User: The target is the bacterial thiosulfate sulfurtransferase GlpE: MRHLNPKEAYDFLQANPEAVFIDVRSEMEHMFVGHPRGSILIPWVDGPDWEINPHFVAHVRKAASVNRPIVLICRSGRRSADAGLVLENAGLSDIYNVAHGFEGDLDDTHHRNSHNGWRFDGLPWAQT

The starting binder is a nanobody: QVQLQESGGGLVQAGGSLRLSCAASGSSSNFIMMGWYRQAPGKQREFVAISTPFEIRYAGSVKGRFTISRDNAKNTVYLQMNSLEPEDTAVYYCNVLQGIRRYWGQGTQVTVSA

Predicted structure:
């Protein structure tokens, strides 16, 4: 699994239109915090209790078909990195993780979107 | 097939400490997620803590008091429980993820007396 910062991931997605861009966050995060444009929602874990989606691998296989690159994003790059390991253990390859994720890392005052992340970098995103 | 063996439960007075252990065996070695859940009498099982290669998380009710750690060479996860309260009384279950399959331990009783 390779780790790309948000700008590198954006450039990769533009150069590889066959790649599948997967948001592994919760539906509520996707809708109300916002999400990267061009992503599809396939939650890996949900809620404060870390409830694993038992269908995650099957849903990714369906979305990715054969030989499509898979780009994973979450809030800060940690859930999506764990999701990438699960996919590799299931025999999928050509997996990319967006480092720092959509909202970025916490800063010293416990704020996000302050120094890194997809949204901080000004990359295309939407919300409801 | 994965087998989980919890240990370290018992009776302790409020303010005390316990350390739980859970050893995983029975399969080659790739546990992405190891964690702890608990169930008090008459309540649903609830999340306590999780350790993955990229993340450590705690339930809000235990953050700052409990510490999860793991020894990957031994396939063992630990829960250090400090400043125990009567509300922490529950059966504590070890949980691991191998691939997408979850495995649960039999549980260990923790009882915190006032």

How does it sit on the target?

Reply: Every structure and effect on binding described here comes from computation, not experiment. Numbering is sequential along each chain, without an antibody scheme.

The nanobody covers a loop and neighboring helices. Its M33, I50, T52, E55 and R57 gather around the target's loop residue W50, while its Y37 and R102 hydrogen-bond to that loop's backbone. Binder I32 in CDR1 and residues 52 to 54 in CDR2 lie along the target helix spanning R78 to V86. CDR3 reaches target W44, I52 and V57.

User: Call the best design so far the parent. Binder F54 rests on target R78, A81, D82 and L85, R57 on target W50, and I100 on target V57. Is F54->Y/R57->Q/I100->V beneficial, detrimental or neutral?

Reply: Strongly detrimental, by prediction. No reliable pose emerges, so contacts cannot show which change is responsible. The starting design remains the parent.

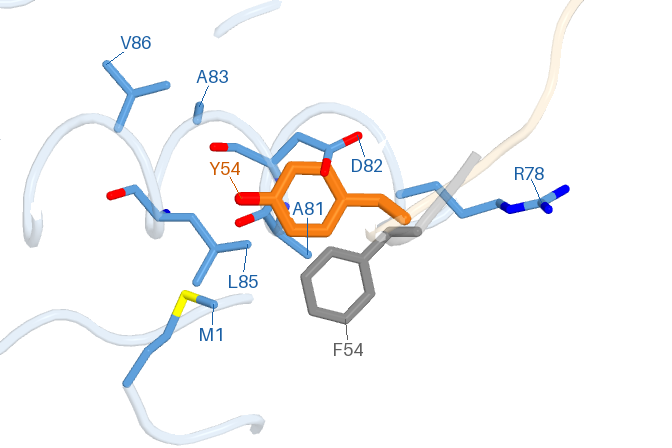
F54->Y is overlaid on the parent's pose near target R78, D82 and L85, with the old side chain gray, the new one orange and target residues blue. Only one of the repeated predictions is pictured each time, with dashes for its possible hydrogen bonds; only those that persist from model to model count as bonds in the text.

User: Binder I32 touches target L85 and V86, while T52 touches target W50 and hydrogen-bonds to D82. Should I32->M/T52->D be avoided?

Reply: Yes, predicted binding drops sharply. The placement is uncertain, but an aspartate beside target D82 would plausibly replace a hydrogen bond with charge repulsion.

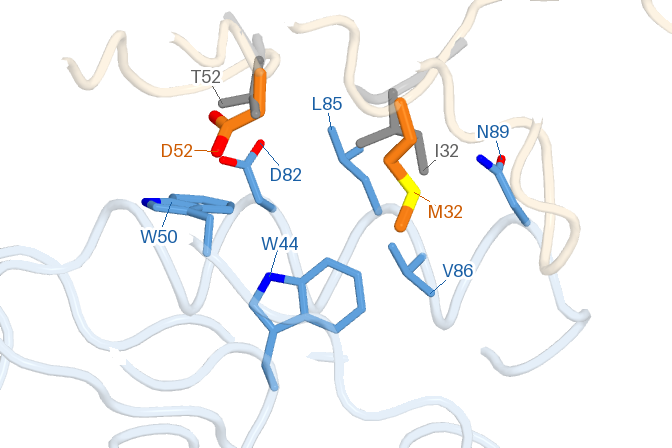
I32->M/T52->D is overlaid on the parent's pose near target W50, D82, L85 and V86.

User: Binder N30 grazes target N89, F54 lies on the helix, and L97 meets target W44 and I52. Would N30->K/F54->M/L97->V count as affinity-maturing?

Reply: Yes, predicted affinity improves, and this becomes the parent. M54 keeps target R78, A81 and D82, and its backbone now hydrogen-bonds to D82. K30 has no stable partner, V97 touches only target I52, and binder positions 32 and 54 both leave target L85. The new bond may outweigh the lost packing, though no change is isolated.

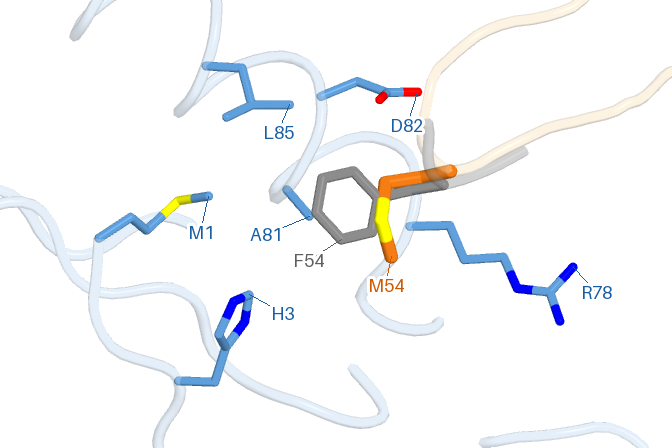
F54->M is shown with target R78, A81, D82 and L85.

User: M54 holds those helix contacts, and binder I100 now touches target I52 and P54. Would M54->N/I100->L outcompete the parent?

Reply: Yes, the prediction suggests it would, so both changes carry forward. N54 retains the packing and backbone bond and adds a side-chain hydrogen bond to target D82. L100 adds target V57, and binder I32 regains target L85. An amide suits a carboxylate partner, but the added nonpolar packing may also contribute.

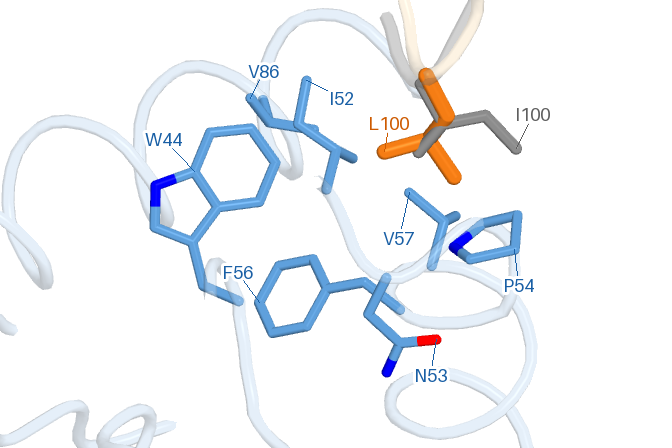
I100->L is shown with target I52, P54 and V57.

User: Binder N54 bonds to target D82, and L100 covers target I52, P54 and V57. Which label fits N54->Y/L100->V: beneficial, detrimental or neutral?

Reply: Detrimental, with a large predicted loss. There is no trustworthy pose, but tyrosine probably cannot reproduce the short amide's bond to target D82.

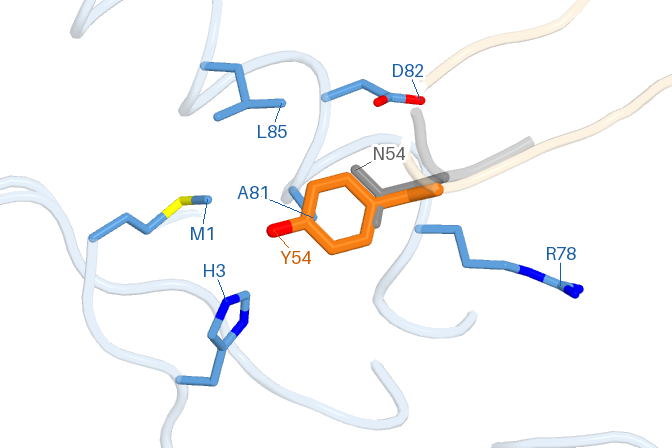
N54->Y is shown with target R78, A81, D82 and L85.

User: Binder T52 and N54 both bond to target D82, and V97 touches target I52. Should T52->S/N54->Y/V97->L be avoided?

Reply: Yes, computed binding falls steeply, and the complex is unresolved. Tyrosine at 54 is again a suspect, although the accompanying changes cloud the inference.

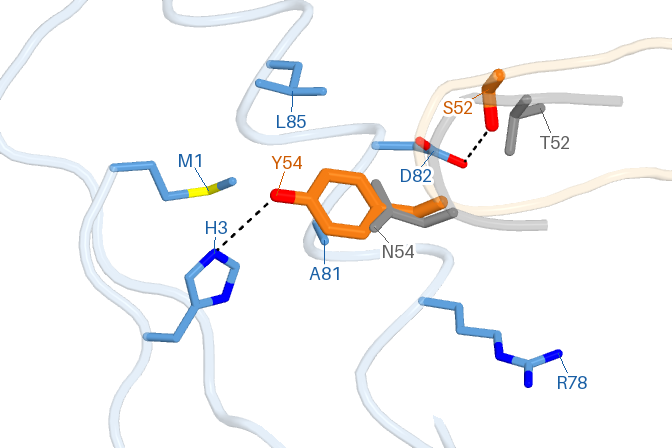
N54->Y/T52->S is shown with target R78, A81, D82 and L85.

User: Binder M33 lies against target W50 and I52, and N54 against target R78, A81 and D82. Would M33->R/N54->Y mature affinity?

Reply: No, it is expected to erode affinity badly. No dependable pose is available, but the design may suffer both from a charge among nonpolar side chains and from losing the amide.

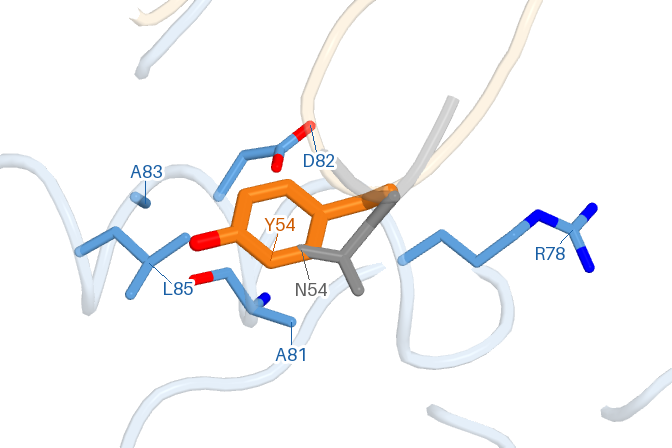
N54->Y is overlaid on the parent's pose near target R78, A81 and D82.

User: Binder M33 and V97 share target I52, with M33 also on target W50. Would M33->R/V97->L outcompete the parent?

Reply: No, it is predicted to lose by a wide margin. R33 keeps the packing and bonds to the backbone of target W50, while L97 adds target W44. Binder R102 gives up its own bond to that backbone and forms a salt bridge with target E51. Binder E55 loses target R78, and L100 loses target P54. The bulkier pair seems to gain contacts at its neighbors' expense.

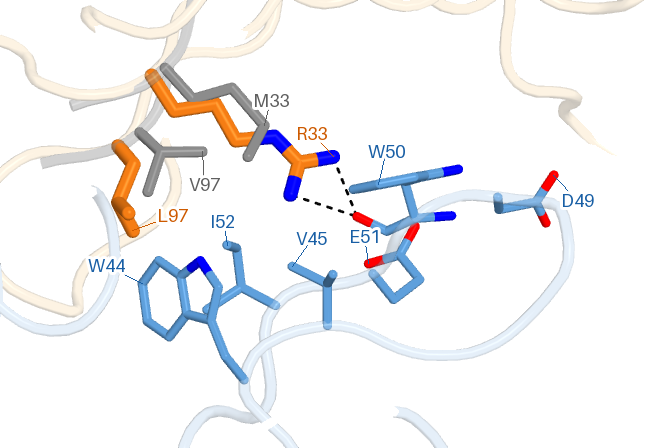
M33->R/V97->L is shown with target W44, W50, E51 and I52.

User: Binder M33 sits on target W50 and I52, while T52 and N54 hold target D82. Is M33->K/T52->N/N54->T beneficial, detrimental or neutral?

Reply: Heavily detrimental in the prediction, with no clear placement. Burying a lysine while altering the hydrogen-bond partners of target D82 could disturb loop and helix contacts together.

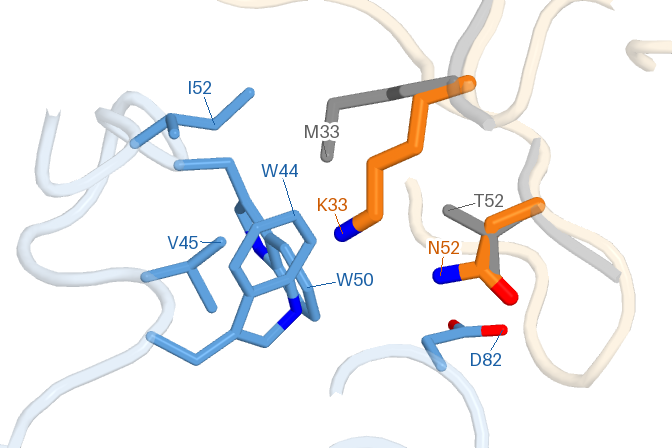
M33->K/T52->N is overlaid on the parent's pose near target W50, I52 and D82.

User: Binder P53 touches target L85, R57 lies on target W50 near the like-charged R79, and V97 meets target I52. Should P53->N/R57->L/V97->W be avoided?

Reply: Yes, modelled binding is far weaker, and the new contacts are uncertain. Any relief of charge repulsion may be outweighed by tryptophan's bulk or the loss of proline's rigidity.

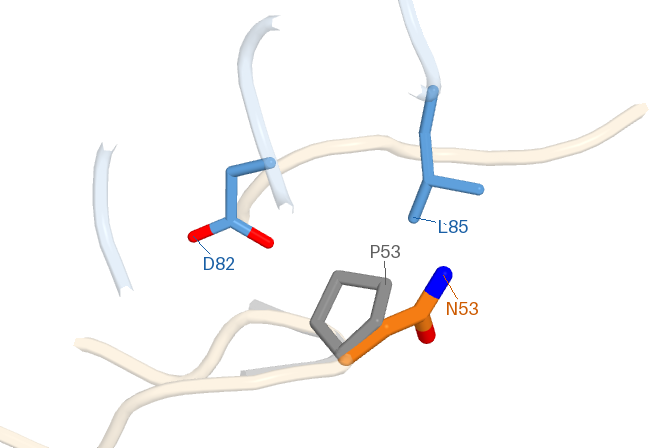
P53->N is shown with target D82 and L85.

User: Binder G99 brushes target V86, and L100 spans target I52, P54 and V57. Would G99->S/L100->I be affinity-maturing?

Reply: No, predicted affinity declines. S99 only skims target W44, V57 and V86, while I100 keeps target I52 and P54 but loses V57. Isoleucine's shape may fit less well here, or the binder loop may prefer glycine's flexibility.

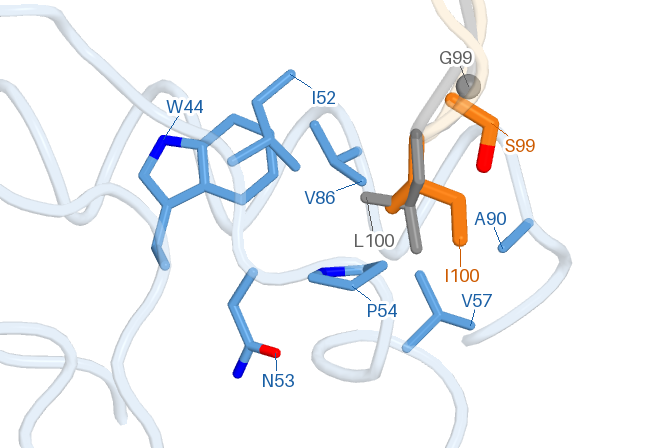
G99->S/L100->I is shown with target I52, P54, V57 and V86.

User: Binder P53 rests on target L85, and R102 bonds to the backbone of target W50. Would P53->N/R102->Q outcompete the parent?

Reply: No, it is expected to fall far behind. N53 still touches target L85, but Q102 lies against target I52 without the backbone bond, and binder L100 loses target P54. Glutamine may be too short to replace arginine, and removing proline may loosen CDR2.

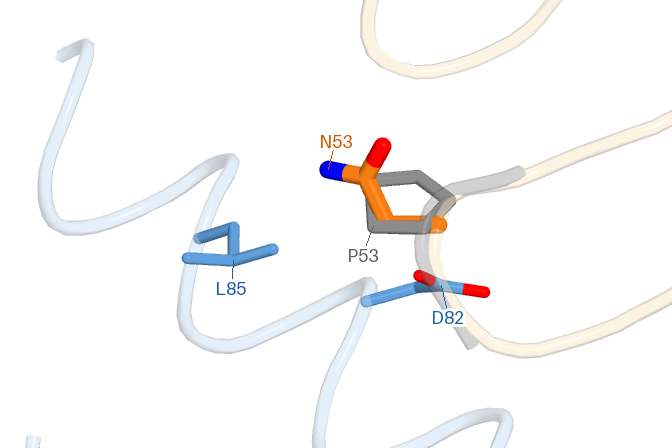
P53->N is shown beside target D82 and L85.

User: Binder T52 both presses against and bonds to target D82, and L100 contacts target I52, P54 and V57. Is T52->S/L100->V beneficial, detrimental or neutral?

Reply: Beneficial, by prediction, and it becomes the parent. S52 keeps the hydrogen bond without the packing, V100 touches only target P54, and binder M33 gains target W44. Smaller side chains may let the nanobody settle differently, though the contacts do not fully explain the gain. Each change earlier accompanied N54->Y, which strengthens the case against that tyrosine.

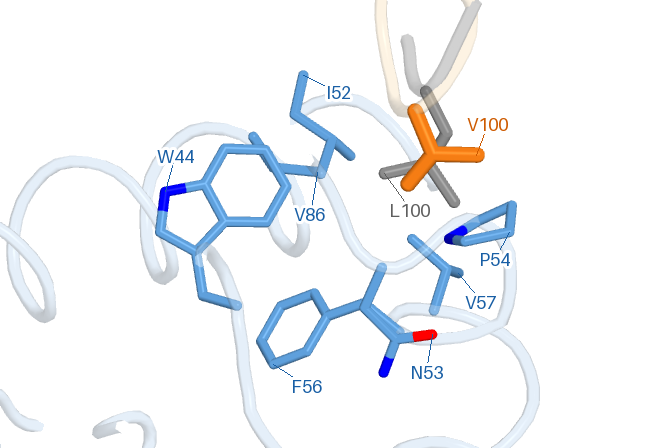
L100->V is shown with target W44, I52, P54 and V57.

User: Binder M33 now touches target W44, W50 and I52, and N54 still bonds to target D82. Should M33->R/N54->Y be avoided in this parent?

Reply: Yes, predicted binding again drops greatly, leaving no credible pose. The smaller residues at 52 and 100 apparently do not help accommodate this pair.

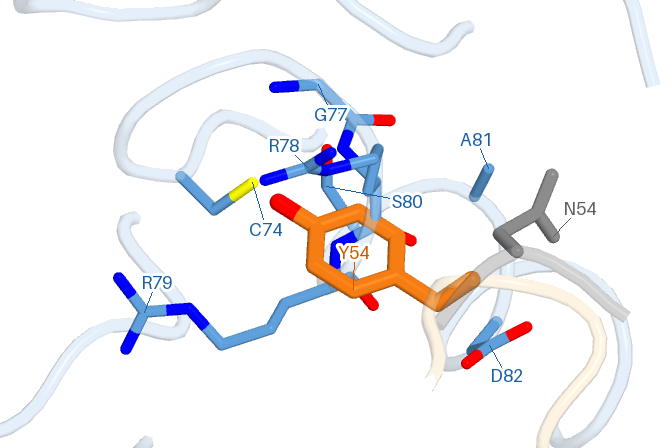
N54->Y is overlaid on the parent's pose near target R78, R79, A81 and D82.

User: Binder R57 leans on target W50, and V97 on target I52. Would R57->Q/V97->L mature affinity?

Reply: No, computed affinity erodes substantially. Q57 keeps target W50, L97 adds target W44, and binder I32 gains target N89. However, binder V100 shifts from target P54 to V57, and R102 loses its bond to the target backbone. That bond also disappears with M33->R/V97->L, so leucine may be nudging CDR3 out of position.

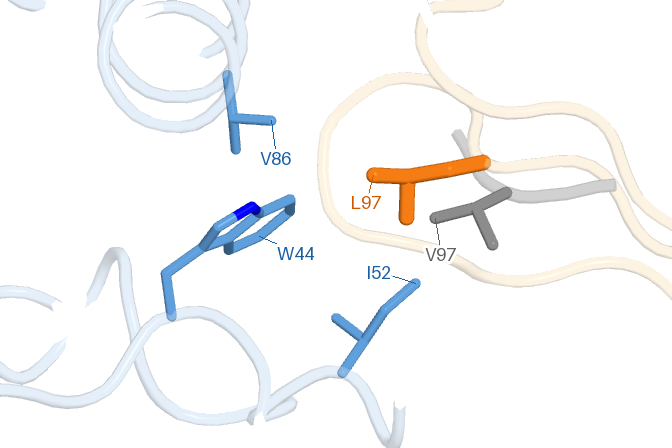
V97->L is shown with target W44, I52 and V86.

User: Binder M33 nestles among target W44, W50 and I52, and V97 also meets that I52. Would M33->L/V97->D outcompete the parent?

Reply: No, it is predicted to lose heavily. Its pose is unsettled, but placing aspartate against a nonpolar patch would probably cost it favorable contact with water.

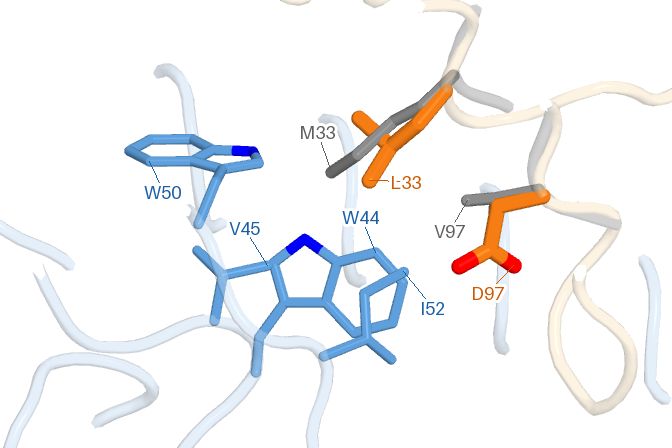
M33->L/V97->D is overlaid on the parent's pose near target W44, W50 and I52.

User: With binder M33 in that same cluster and P53 on target L85, is M33->L/P53->H beneficial, detrimental or neutral?

Reply: Detrimental, and the predicted loss is large. L33 retains target I52 but loses both tryptophans, while H53 still touches target L85. Branched leucine probably lacks methionine's reach, though replacing proline may also matter.

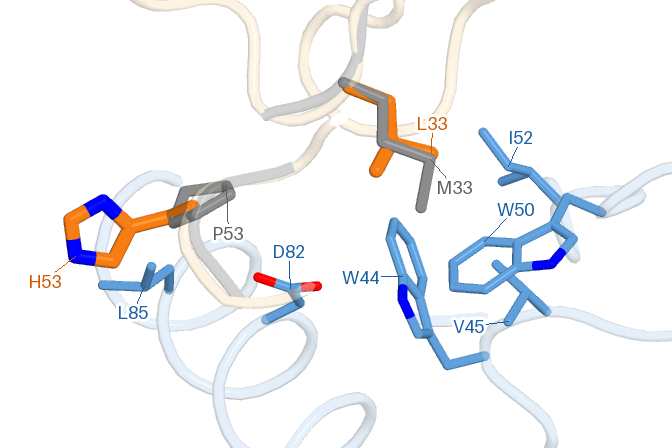
M33->L/P53->H is shown with target W44, W50, I52 and L85.

User: Which design is best overall?

Reply: The parent produced by T52->S/L100->V: QVQLQESGGGLVQAGGSLRLSCAASGSSSKFIMMGWYRQAPGKQREFVAISSPNEIRYAGSVKGRFTISRDNAKNTVYLQMNSLEPEDTAVYYCNVVQGVRRYWGQGTQVTVSA

Relative to the start, it carries N30->K/T52->S/F54->N/L97->V/I100->V. Its predicted binding is far better, and its interface is modelled with confidence.

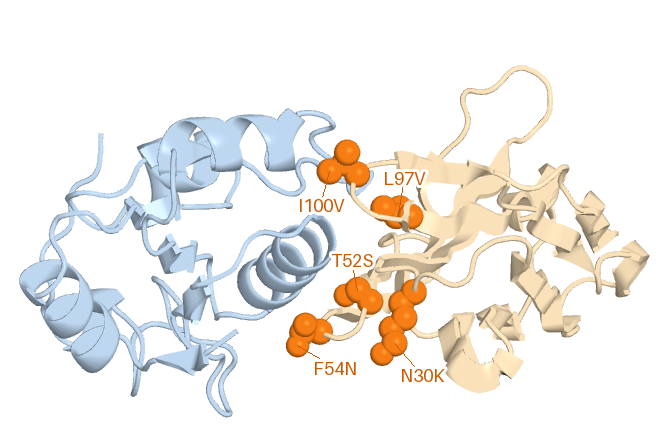
The whole final complex shows the target in pale blue and the binder in pale orange, with side chains that differ from the start as orange spheres.

User: What does this target want from a binder?

Reply: On the helix, the predictions favor small hydrogen-bond donors around target D82, supplied by binder S52 and N54. Beside them, binder I32 and P53 cover target L85, and E55 forms a salt bridge with target R78.

On the loop, they favor a flexible, nonpolar methionine at binder 33, reaching target W44, W50 and I52. Binder I50 and R57 also lie against target W50, and F47 against target D49, while binder Y37 and R102 hydrogen-bond to the loop's backbone. Compact nonpolar residues suit binder 97 and 100, with valine at both in the best combination.

They disfavor designs with tyrosine at binder 54, a positive charge or leucine at 33, aspartate at 52, larger or acidic residues at 97, or replacements for P53, R57 or R102. Because the changes always come in groups, these preferences are inferences. Overall, the predictions favor preserving the hydrogen bonds to target D82 and the W50 backbone over adding bulk for extra contact.